# Mutational analysis of a nanobody designed against amidophosphoribosyltransferase

The target was a *Paenibacillus* protein annotated as amidophosphoribosyltransferase, possibly a single domain of it. The site combined helices, short strands and loops bearing several basic side chains.

Target sequence: MRSWIGEFKYRGDERYGELLGAMLDHAYEMLKSELESRRGTKWKADLLIPVPVSEARLLERGFNQAGRLAEVLSLRRKIPVMELLGRTRHTGKQSFKGRAERIKAMKEAFIFNNKKGEAFAHQLREREVSRIVIIDDIYTTGSTIHSCAEVIQRTAEAYDGHIEICSLTWARS

Starting nanobody sequence: QLQLVESGGGLVQAGGSMRLSCAASRNIVVYIMGWHRQAPGKQRELVAKINVVSADYADSVKGRFTISRDNTKNTVYLQMNSLKVEDTAVYYCAAYGWDDEYEYWGQGTQVTVSS

Predicted structure:
């Protein structure tokens, strides 16, 4: 059973939005080099998982920025991307009463994508996935990353899978 | 697609204990599992929920009720201790997926707490 092995931070300036992918790619290379040096063996992430976007941000932007960044890294490094995380929803028909509290809970209560559960379990069983990197949105908080990592780790454990998790996180300037 | 069957309800004296079970037809690891209840004349309310990380409880049952699950049996439990008359309700097992289209409910089991 592998624990979450850490959060690796990178710095960028939001005014250089198109360059964030290149900065993320550099941070990935630094992570890869550190692990290979420490272990004496080659290392490569098997799967990239973007942090899910909040409902408020999705309504504002219409897309998940972490997903866009993960796709850039995926194309550069040939690592698959899978949206394995979502935010919990109690009801879709719920009125907006308590919306502020639900938004707060959604930031702290993530769920594994149930549509992907069987595929993920299979990949774990076949050892096709063992090294996971969580890709941060430039607007995501550190507590969000830890919560996402915990959901992924506990889900893998529940499927008797052995994984290690890193995250690549934006350090706000 | 996911079927949930509750069992374990019945009549119990105030101060007593009871354990409800919810058997799922498929693996439940990736769902949020929950227990709700509906007393006569009241709206259905969340009692407890559990995912792979943690459990959470309504204030009215904290310290008295415990939700747990056995992923190998695809079963969720609600251990109810120190039962009160106001705990009398139909208790429903629920499973929540990523969005509302994957919300599944059992048929309910009656719990009656007599004084």
């Amino acid at each position: 059973m592998r624990s979450w092995i850490g959060e690796f931070k990178y710095r960028g300036d939001e005014r250089y939005g198109e360059l964030l992918g290149a900065m993320l790619d550099h941070a990935y290379e630094m992570l890869k080099s550190e692990l290979e040096s420490r272990r004496g063996t080659k290392w490569k992430a098997d799967l990239l998982i973007p942090v899910p976007v909040s409902e408020a941000r999705l309504l504002e932007r219409g897309f998940n920025q972490a997903g866009r960044l993960a796709e850039v890294l995926s194309l550069r490094r040939k690592i698959p991307v899978m949206e394995l995380l979502g935010r919990t929803r109690h009801t879709g028909k719920q009125s907006f009463k308590g919306r502020a509290e639900r938004i707060k809970a959604m930031k702290e209560a993530f769920i594994f994508n149930n549509k992907k559960g069987e595929a993920f379990a299979h990949q774990l069983r076949e050892r096709e996935v063992s090294r996971i990197v969580i890709i941060d949105d430039i607007y995501t908080t550190g507590s969000t990353i830890h919560s996402c990592a915990e959901v992924i780790q506990r889900t893998a454990e529940a499927y008797d899978g052995h994984i290690e998790i890193c995250s690549l996180t934006w350090a706000r300037s | 697609q996911l079927q949930l069957v509750e069992s374990g309800g019945g009549l119990v004296q105030a101060g007593g204990s009871m354990r409800l079970s919810c058997a799922a037809s498929r693996n439940i690891v990736v769902y949020i599992m929950g227990w709700h209840r509906q007393a006569p004349g009241k709206q259905r309310e969340l009692v407890a929920k559990i995912n792979v990380v943690s459990a959470d409880y309504a204030d009215s049952v904290k310290g008295r009720f415990t939700i747990s699950r056995d992923n190998t049996k695809n079963t969720v439990y609600l251990q109810m201790n120190s039962l009160k008359v106001e705990d009398t309700a139909v208790y429903y097992c629920a499973a929540y997926g990523w969005d509302d289209e994957y919300e599944y409910w059992g048929q309910g089991t009656q719990v009656t707490v007599s004084s």

All structures and effects on binding described here were computed predictions, not laboratory measurements. Residues are numbered sequentially along each chain, not by an antibody scheme. Every mutation was in the binder, whose binding loops are CDR1, CDR2 and CDR3, and each design was built on the best design so far.

## 1. Y96W

Tyr96 in CDR3 only grazed target Ile111. Predicted binding strength for Y96W seemed about level with the starting design, which was retained. The pose shifted and Trp96 brushed target Ser95, so the larger ring apparently found little to rest against.

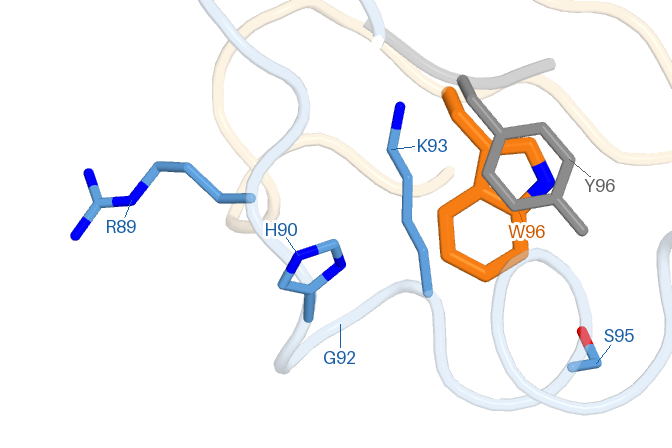
Y96W near target Arg89, Lys93 and Ser95, with the old side chain gray, the new one orange and target residues blue. Only one of the repeated predictions is pictured each time, with dashes for its possible hydrogen bonds; some don't hold up in repeat predictions, and the text doesn't count them.

## 2. V29I/I32E/V52I

In CDR1, Val29 lay against target Thr155, Ala158 and Tyr159, and Ile32 against target Ile111; Val52 in CDR2 met target Arg154. Incorporating V29I/I32E/V52I was predicted to boost affinity, and all three mutations were carried forward.

In a shifted pose, Ile29 kept target Ala158 and Tyr159, Glu32 hydrogen-bonded to target Gln94, and Ile52 covered target Val151 and Arg154. Framework His36 and Leu46 also gained contacts along the target's Lys93–Ser95 loop. Fuller helix packing and the polar bond may both have helped, but no mutation was tested alone.

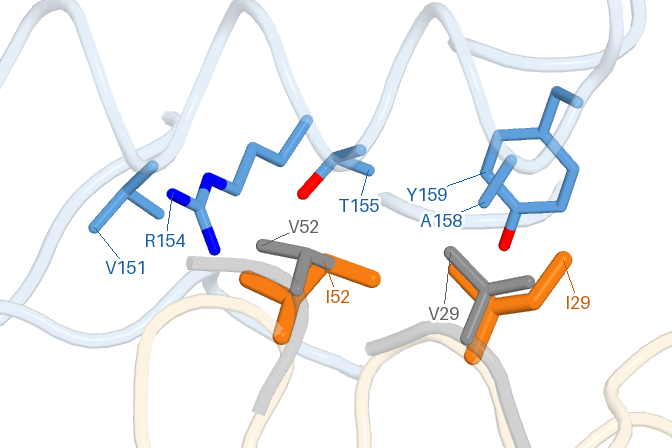
V52I and V29I with target Val151, Arg154, Ala158 and Tyr159.

## 3. I29Y/K49F/W98R

Binder Ile29 touched target Ala158 and Tyr159, while binder Lys49 met target Phe96 and the Gln94 backbone. Binder Trp98 rested on target Gly86, Ile111 and Asn113, its backbone hydrogen-bonding to Asn114. With these mutations, modelled binding dropped sharply. No reliable pose emerged, leaving the cause unresolved.

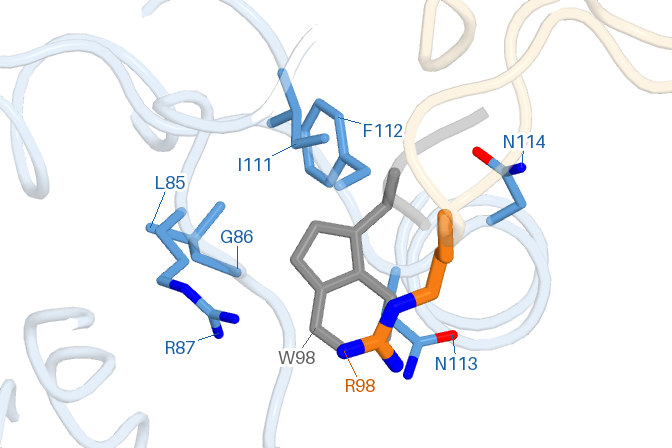
W98R with target Gly86, Ile111, Asn113 and Asn114.

## 4. N27W/Y96N

Binder Asn27 skimmed target Tyr159, and binder Tyr96 now lay against target Lys93 and Gln94. The prediction for N27W/Y96N was greatly weakened binding relative to design 2.

Trp27 spread across target Glu118, Ala121, His122, Arg125 and Tyr159, but the pose moved, binder Ile29 and Val30 lost some contacts, and Asn96 scarcely reached target Gln94. The new patch apparently could not repay those losses.

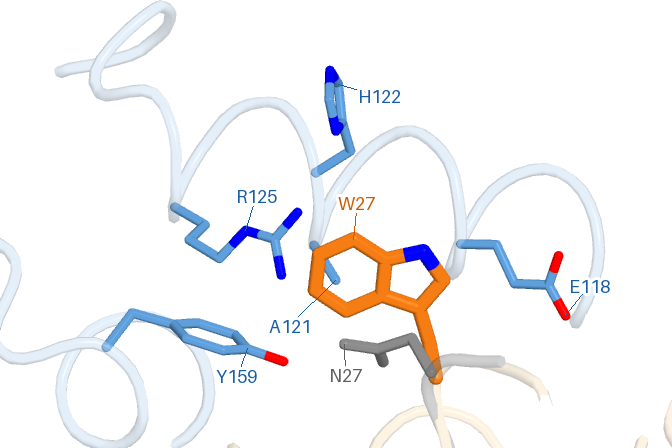
N27W with target Glu118, His122, Arg125 and Tyr159, the old binder superposed on the new pose.

## 5. Y96W

In design 2, binder Tyr96 contacted target Lys93 and Gln94. Predicted binding strength for Y96W seemed higher than for that design, and the mutation was kept.

Trp96 touched the same pair, although binder His36 stopped packing against target Lys93. This mutation had been neutral in design 1; the intervening pose shift probably placed the loop where a broader ring could use it.

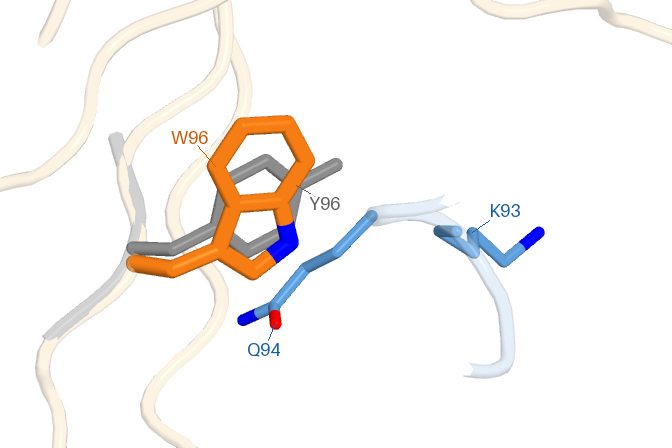
Y96W with target Lys93 and Gln94.

## 6. G97Y/D99L

In CDR3, Gly97 lightly touched target Asn114, and Asp99 brushed target Asn114 and Lys115. Incorporating G97Y/D99L was predicted to reduce affinity greatly.

Tyr97 reached target Asn114 and Leu99 reached target Arg89, but binder Val30 and Val53 lost packing. Added bulk may have unsettled the other loops, and removing an acid near basic residues may also have hurt.

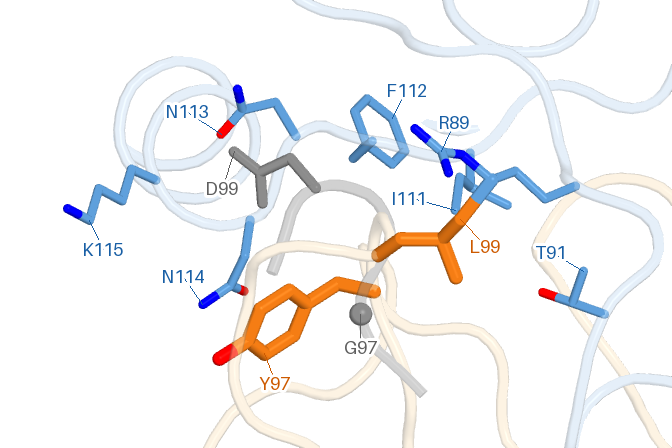
G97Y and D99L with target Arg89, Asn114 and Lys115.

## 7. I29V/V30D/W96Y

Binder Ile29 contacted target Ala158 and Tyr159; Val30, target Phe112, Asn114 and Tyr159; and Trp96, target Lys93 and Gln94. When all three were replaced, computed binding fell far below design 5.

Val29 kept its partners, while Tyr96 lost target Lys93 but gained a backbone hydrogen bond to Asn114. Asp30 hydrogen-bonded to target Tyr159, yet burying its charge beside aromatic rings was plausibly costly.

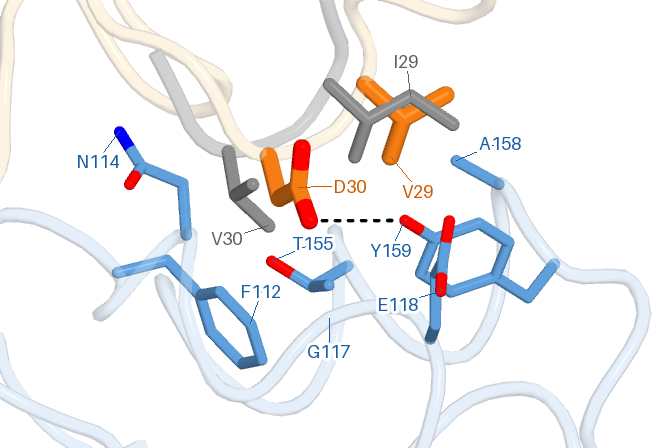
V30D and I29V with target Phe112, Asn114, Ala158 and Tyr159.

## 8. A55T/Y102N

Ala55 in CDR2 had no persistent target contact, and Tyr102 in CDR3 leaned on target Lys115. The prediction for A55T/Y102N was improved binding, making this the best design so far.

Thr55 remained unengaged and Asn102 only grazed target Asn114 and Lys115. Elsewhere, binder His36, Asp59 and Asp100 gained contacts with target Gln94, Arg102 and Arg89, respectively, while binder Lys49 lost its hydrogen bond and Trp105 its packing. The benefit was probably indirect, as the mutated residues' contacts did not explain it.

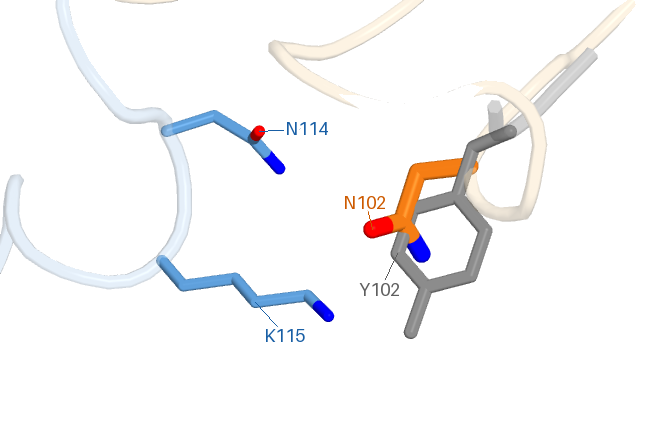
Y102N with target Asn114 and Lys115.

## 9. I29A/W96Y/G97E

Binder Ile29 sat against target Ala158 and Tyr159, Trp96 met target Gln94, and Gly97 skimmed target Arg89, Ile111 and Asn114. Predicted binding strength for this variant seemed far lower than for design 8.

Ala29 hardly reached the helix, Tyr96 retained target Gln94, and Glu97 found no salt bridge. Lost hydrophobic packing, including that of binder Ile52 on target Val151, may have contributed.

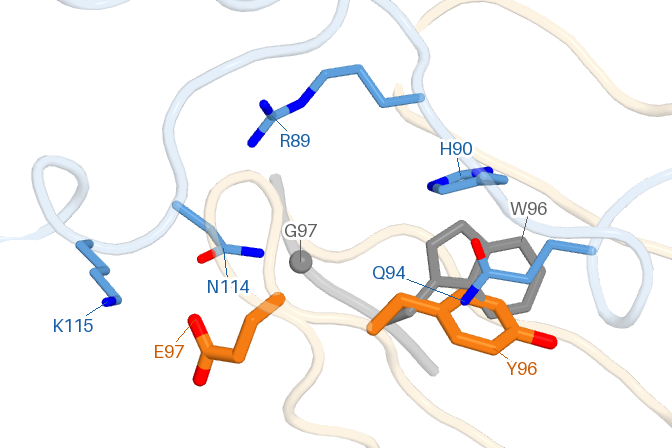
W96Y and G97E with target Arg89, Gln94, Asn114 and Lys115.

## 10. I29V/I52V/W98G

Binder Ile29 and Ile52 lay along the target helix spanning Val151 to Tyr159, and Trp98 covered target Gly86, Ile111 and Asn113. Incorporating I29V/I52V/W98G was expected to reduce affinity.

Val29 kept its contacts, Val52 lost target Val151, and Gly98 preserved neither the ring's packing nor the backbone hydrogen bond to target Asn114. The smaller residues likely buried less surface.

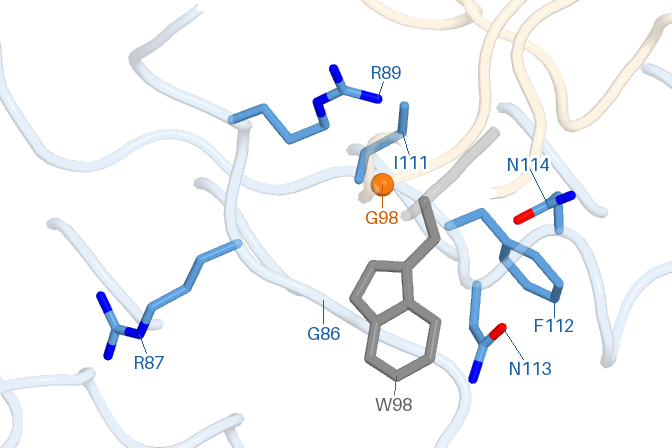
W98G with target Gly86, Ile111, Asn113 and Asn114.

## 11. I29Y/D100E

Binder Ile29 touched target Ala158 and Tyr159, and binder Asp100 formed a salt bridge with target Arg89. With I29Y/D100E, modelled binding dropped steeply.

The binder could not be placed reliably, as in design 3, which shared I29Y. Tyrosine may be too bulky there, although it was never tested alone.

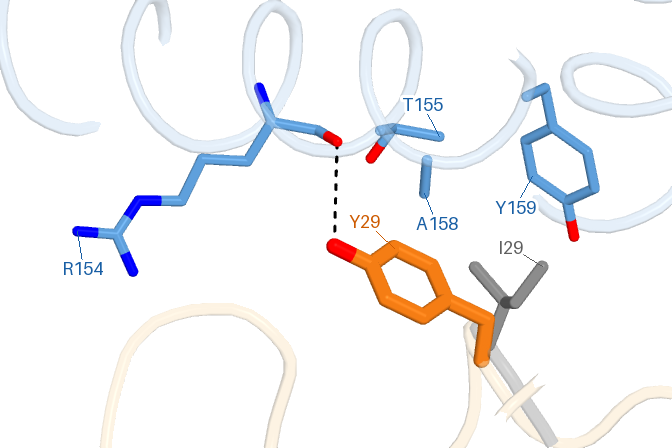
I29Y with target Thr155, Ala158 and Tyr159.

## 12. Y31W/I52F

Binder Tyr31 rested on target Asn114, and binder Ile52 on target Val151 and Arg154. The prediction for Y31W/I52F was much weaker binding than for design 8.

Both replacements kept those partners, but binder Val30 lost target Asn114 and Tyr159, and binder Trp98 lost its backbone hydrogen bond. The larger rings may have displaced neighboring contacts.

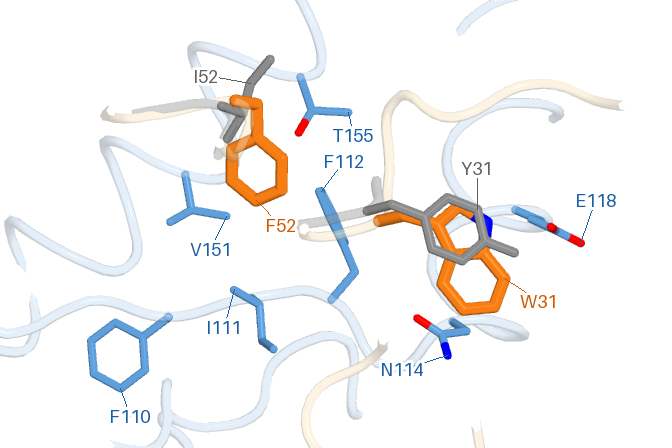
I52F and Y31W with target Phe112, Asn114 and Val151.

## 13. R26Y/K49L

Binder Arg26 grazed target Glu118, and binder Lys49 lay against target Phe96. Computed binding strength for R26Y/K49L seemed far lower than for the best design so far.

Tyr26 made no lasting contact, while Leu49 retained target Phe96. The pose shifted and binder Asp56, Tyr57 and Asp59 lost their polar bonds to target Arg99, a likely source of the penalty.

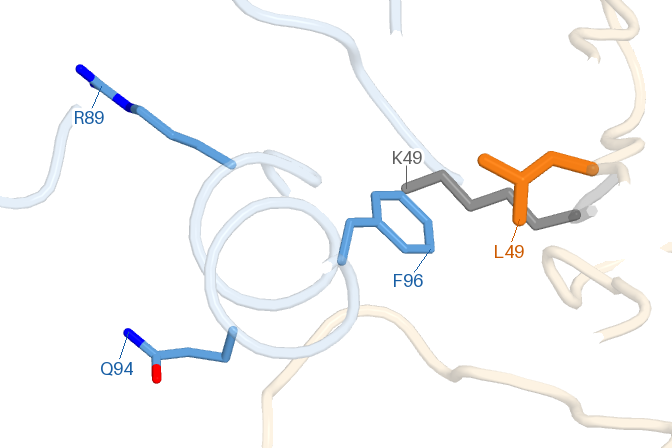
K49L with target Arg89, Gln94 and Phe96.

## 14. Y31E

Binder Tyr31 was packed against target Asn114. Incorporating Y31E alone was predicted to reduce affinity severely.

Glu31 scarcely reached that residue, and CDR3 lost both its backbone hydrogen bond to target Asn114 and its salt bridge to Lys115. Together with design 12, this suggested that a tyrosine-sized ring helped hold CDR3 in position.

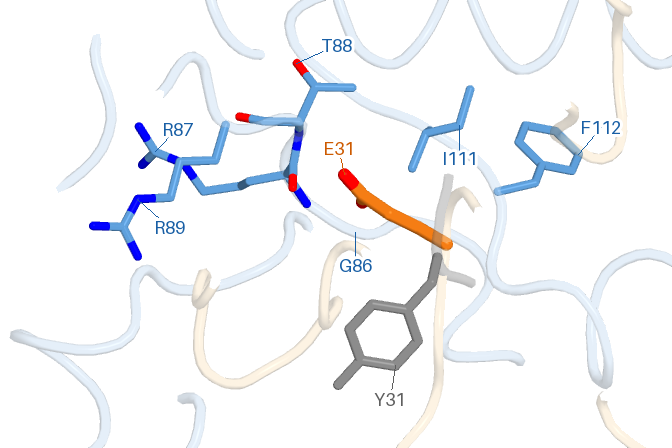
Y31E with target Arg89, Ile111 and Phe112, the old binder superposed on the new pose.

## 15. V30M

Binder Val30 nestled among target Phe112, Asn114, Gly117 and Tyr159. With V30M, modelled binding fell far below design 8.

Met30 extended to target Phe120, Ala121 and Thr155, but CDR3 again lost its bonds to target Asn114 and Lys115. The longer chain apparently gained reach at the expense of the surrounding fit.

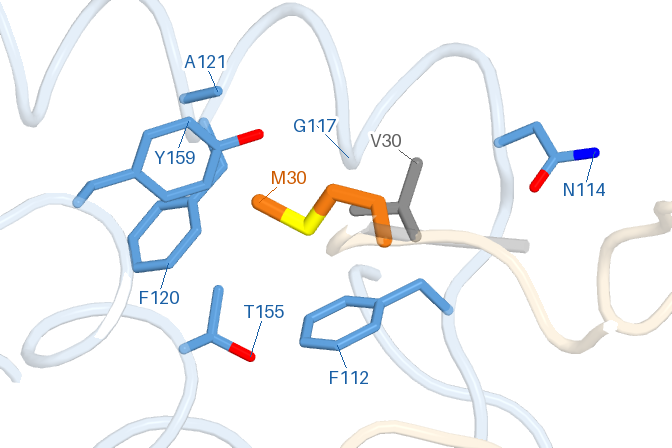
V30M with target Phe112, Phe120, Ala121 and Tyr159.

## 16. V30Y

Binder Val30 occupied the same niche beside target Phe112 and Tyr159. The prediction for V30Y was greatly weakened binding relative to the best design so far.

Tyr30 kept valine's partners and hydrogen-bonded to target Tyr159 and the Gly117 backbone. However, binder His36 and Glu103 lost bonds to target Gln94, as did binder Asp59 to target Arg102. The niche probably accepted extra bulk only by disturbing distant contacts.

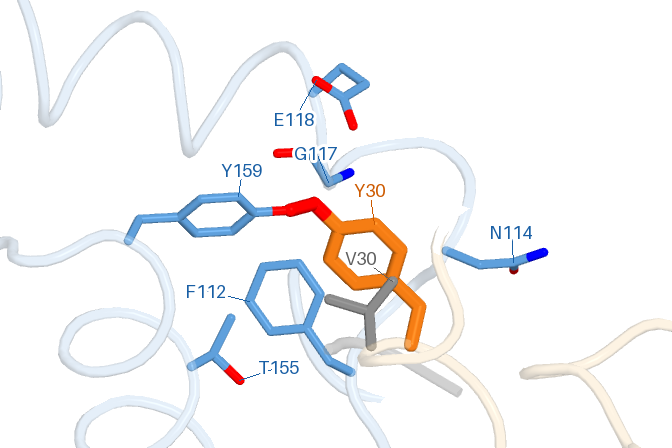
V30Y with target Phe112, Asn114, Gly117 and Tyr159.

## 17. E32L

In design 8, binder Glu32 only brushed target Thr88 and Ile111. Predicted binding strength for E32L seemed far lower than for that design.

No dependable pose was obtained. Glutamate's sparse contacts did not explain the loss, although its charge may have complemented this basic surface.

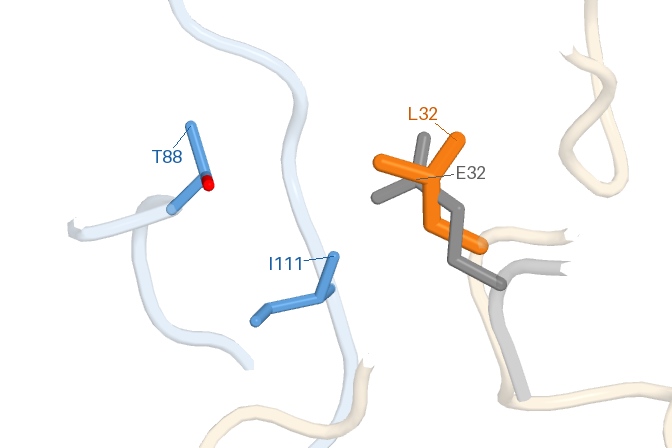
E32L with target Thr88 and Ile111.

## 18. I52F/W96D/D99Y

Binder Ile52 contacted target Val151 and Arg154, Trp96 met target Gln94, and Asp99 formed a salt bridge with target Lys115. Incorporating I52F/W96D/D99Y was predicted to reduce affinity sharply.

The complex could not be modelled with confidence. Crowding, lost ring packing and the missing salt bridge were plausible but inseparable causes.

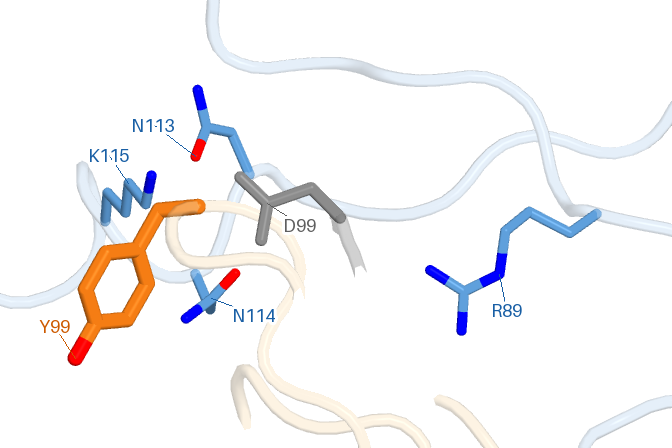
D99Y with target Arg89, Asn114 and Lys115, the variant superposed on the earlier design's pose.

## Final design and predicted preferences

Design 8 was best overall, carrying V29I/I32E/V52I/A55T/Y96W/Y102N. Its predicted binding was far better than that of the starting design, and its interface was modelled confidently.

Final nanobody sequence: QLQLVESGGGLVQAGGSMRLSCAASRNIIVYEMGWHRQAPGKQRELVAKINIVSTDYADSVKGRFTISRDNTKNTVYLQMNSLKVEDTAVYYCAAWGWDDENEYWGQGTQVTVSS

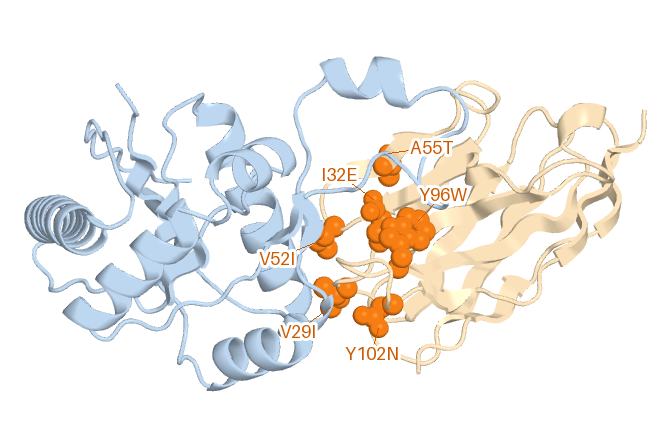
The final complex, with the target pale blue, the binder pale orange and side chains differing from the start as orange spheres.

The predictions favored medium-sized, branched hydrophobic residues against the target's helices: binder Ile29 on target Ala158 and Tyr159, Val30 beside target Phe112, and Ile52 and Val53 on target Val151 and Arg154. Aromatic residues were favored at binder Tyr31 against target Asn114, Trp98 over target Gly86, Ile111 and Asn113, and, in a suitable pose, Trp96 against target Gln94.

They also favored acids facing the basic surface. Binder Asp56 and Asp59 paired with target Arg99, while binder Asp99, Asp100 and Glu103 paired with target Lys115, Arg89 and Lys93, respectively. At binder position 32, glutamate was strongly preferred to leucine.

The clearest changes to avoid were enlarging binder Val30 and replacing Tyr31 with glutamate. Combined mutations also argued, less directly, against aromatic residues at binder positions 29 and 52 and against replacing Lys49, Gly97 or Trp98. New local contacts often failed to improve predicted binding when established ones were lost elsewhere.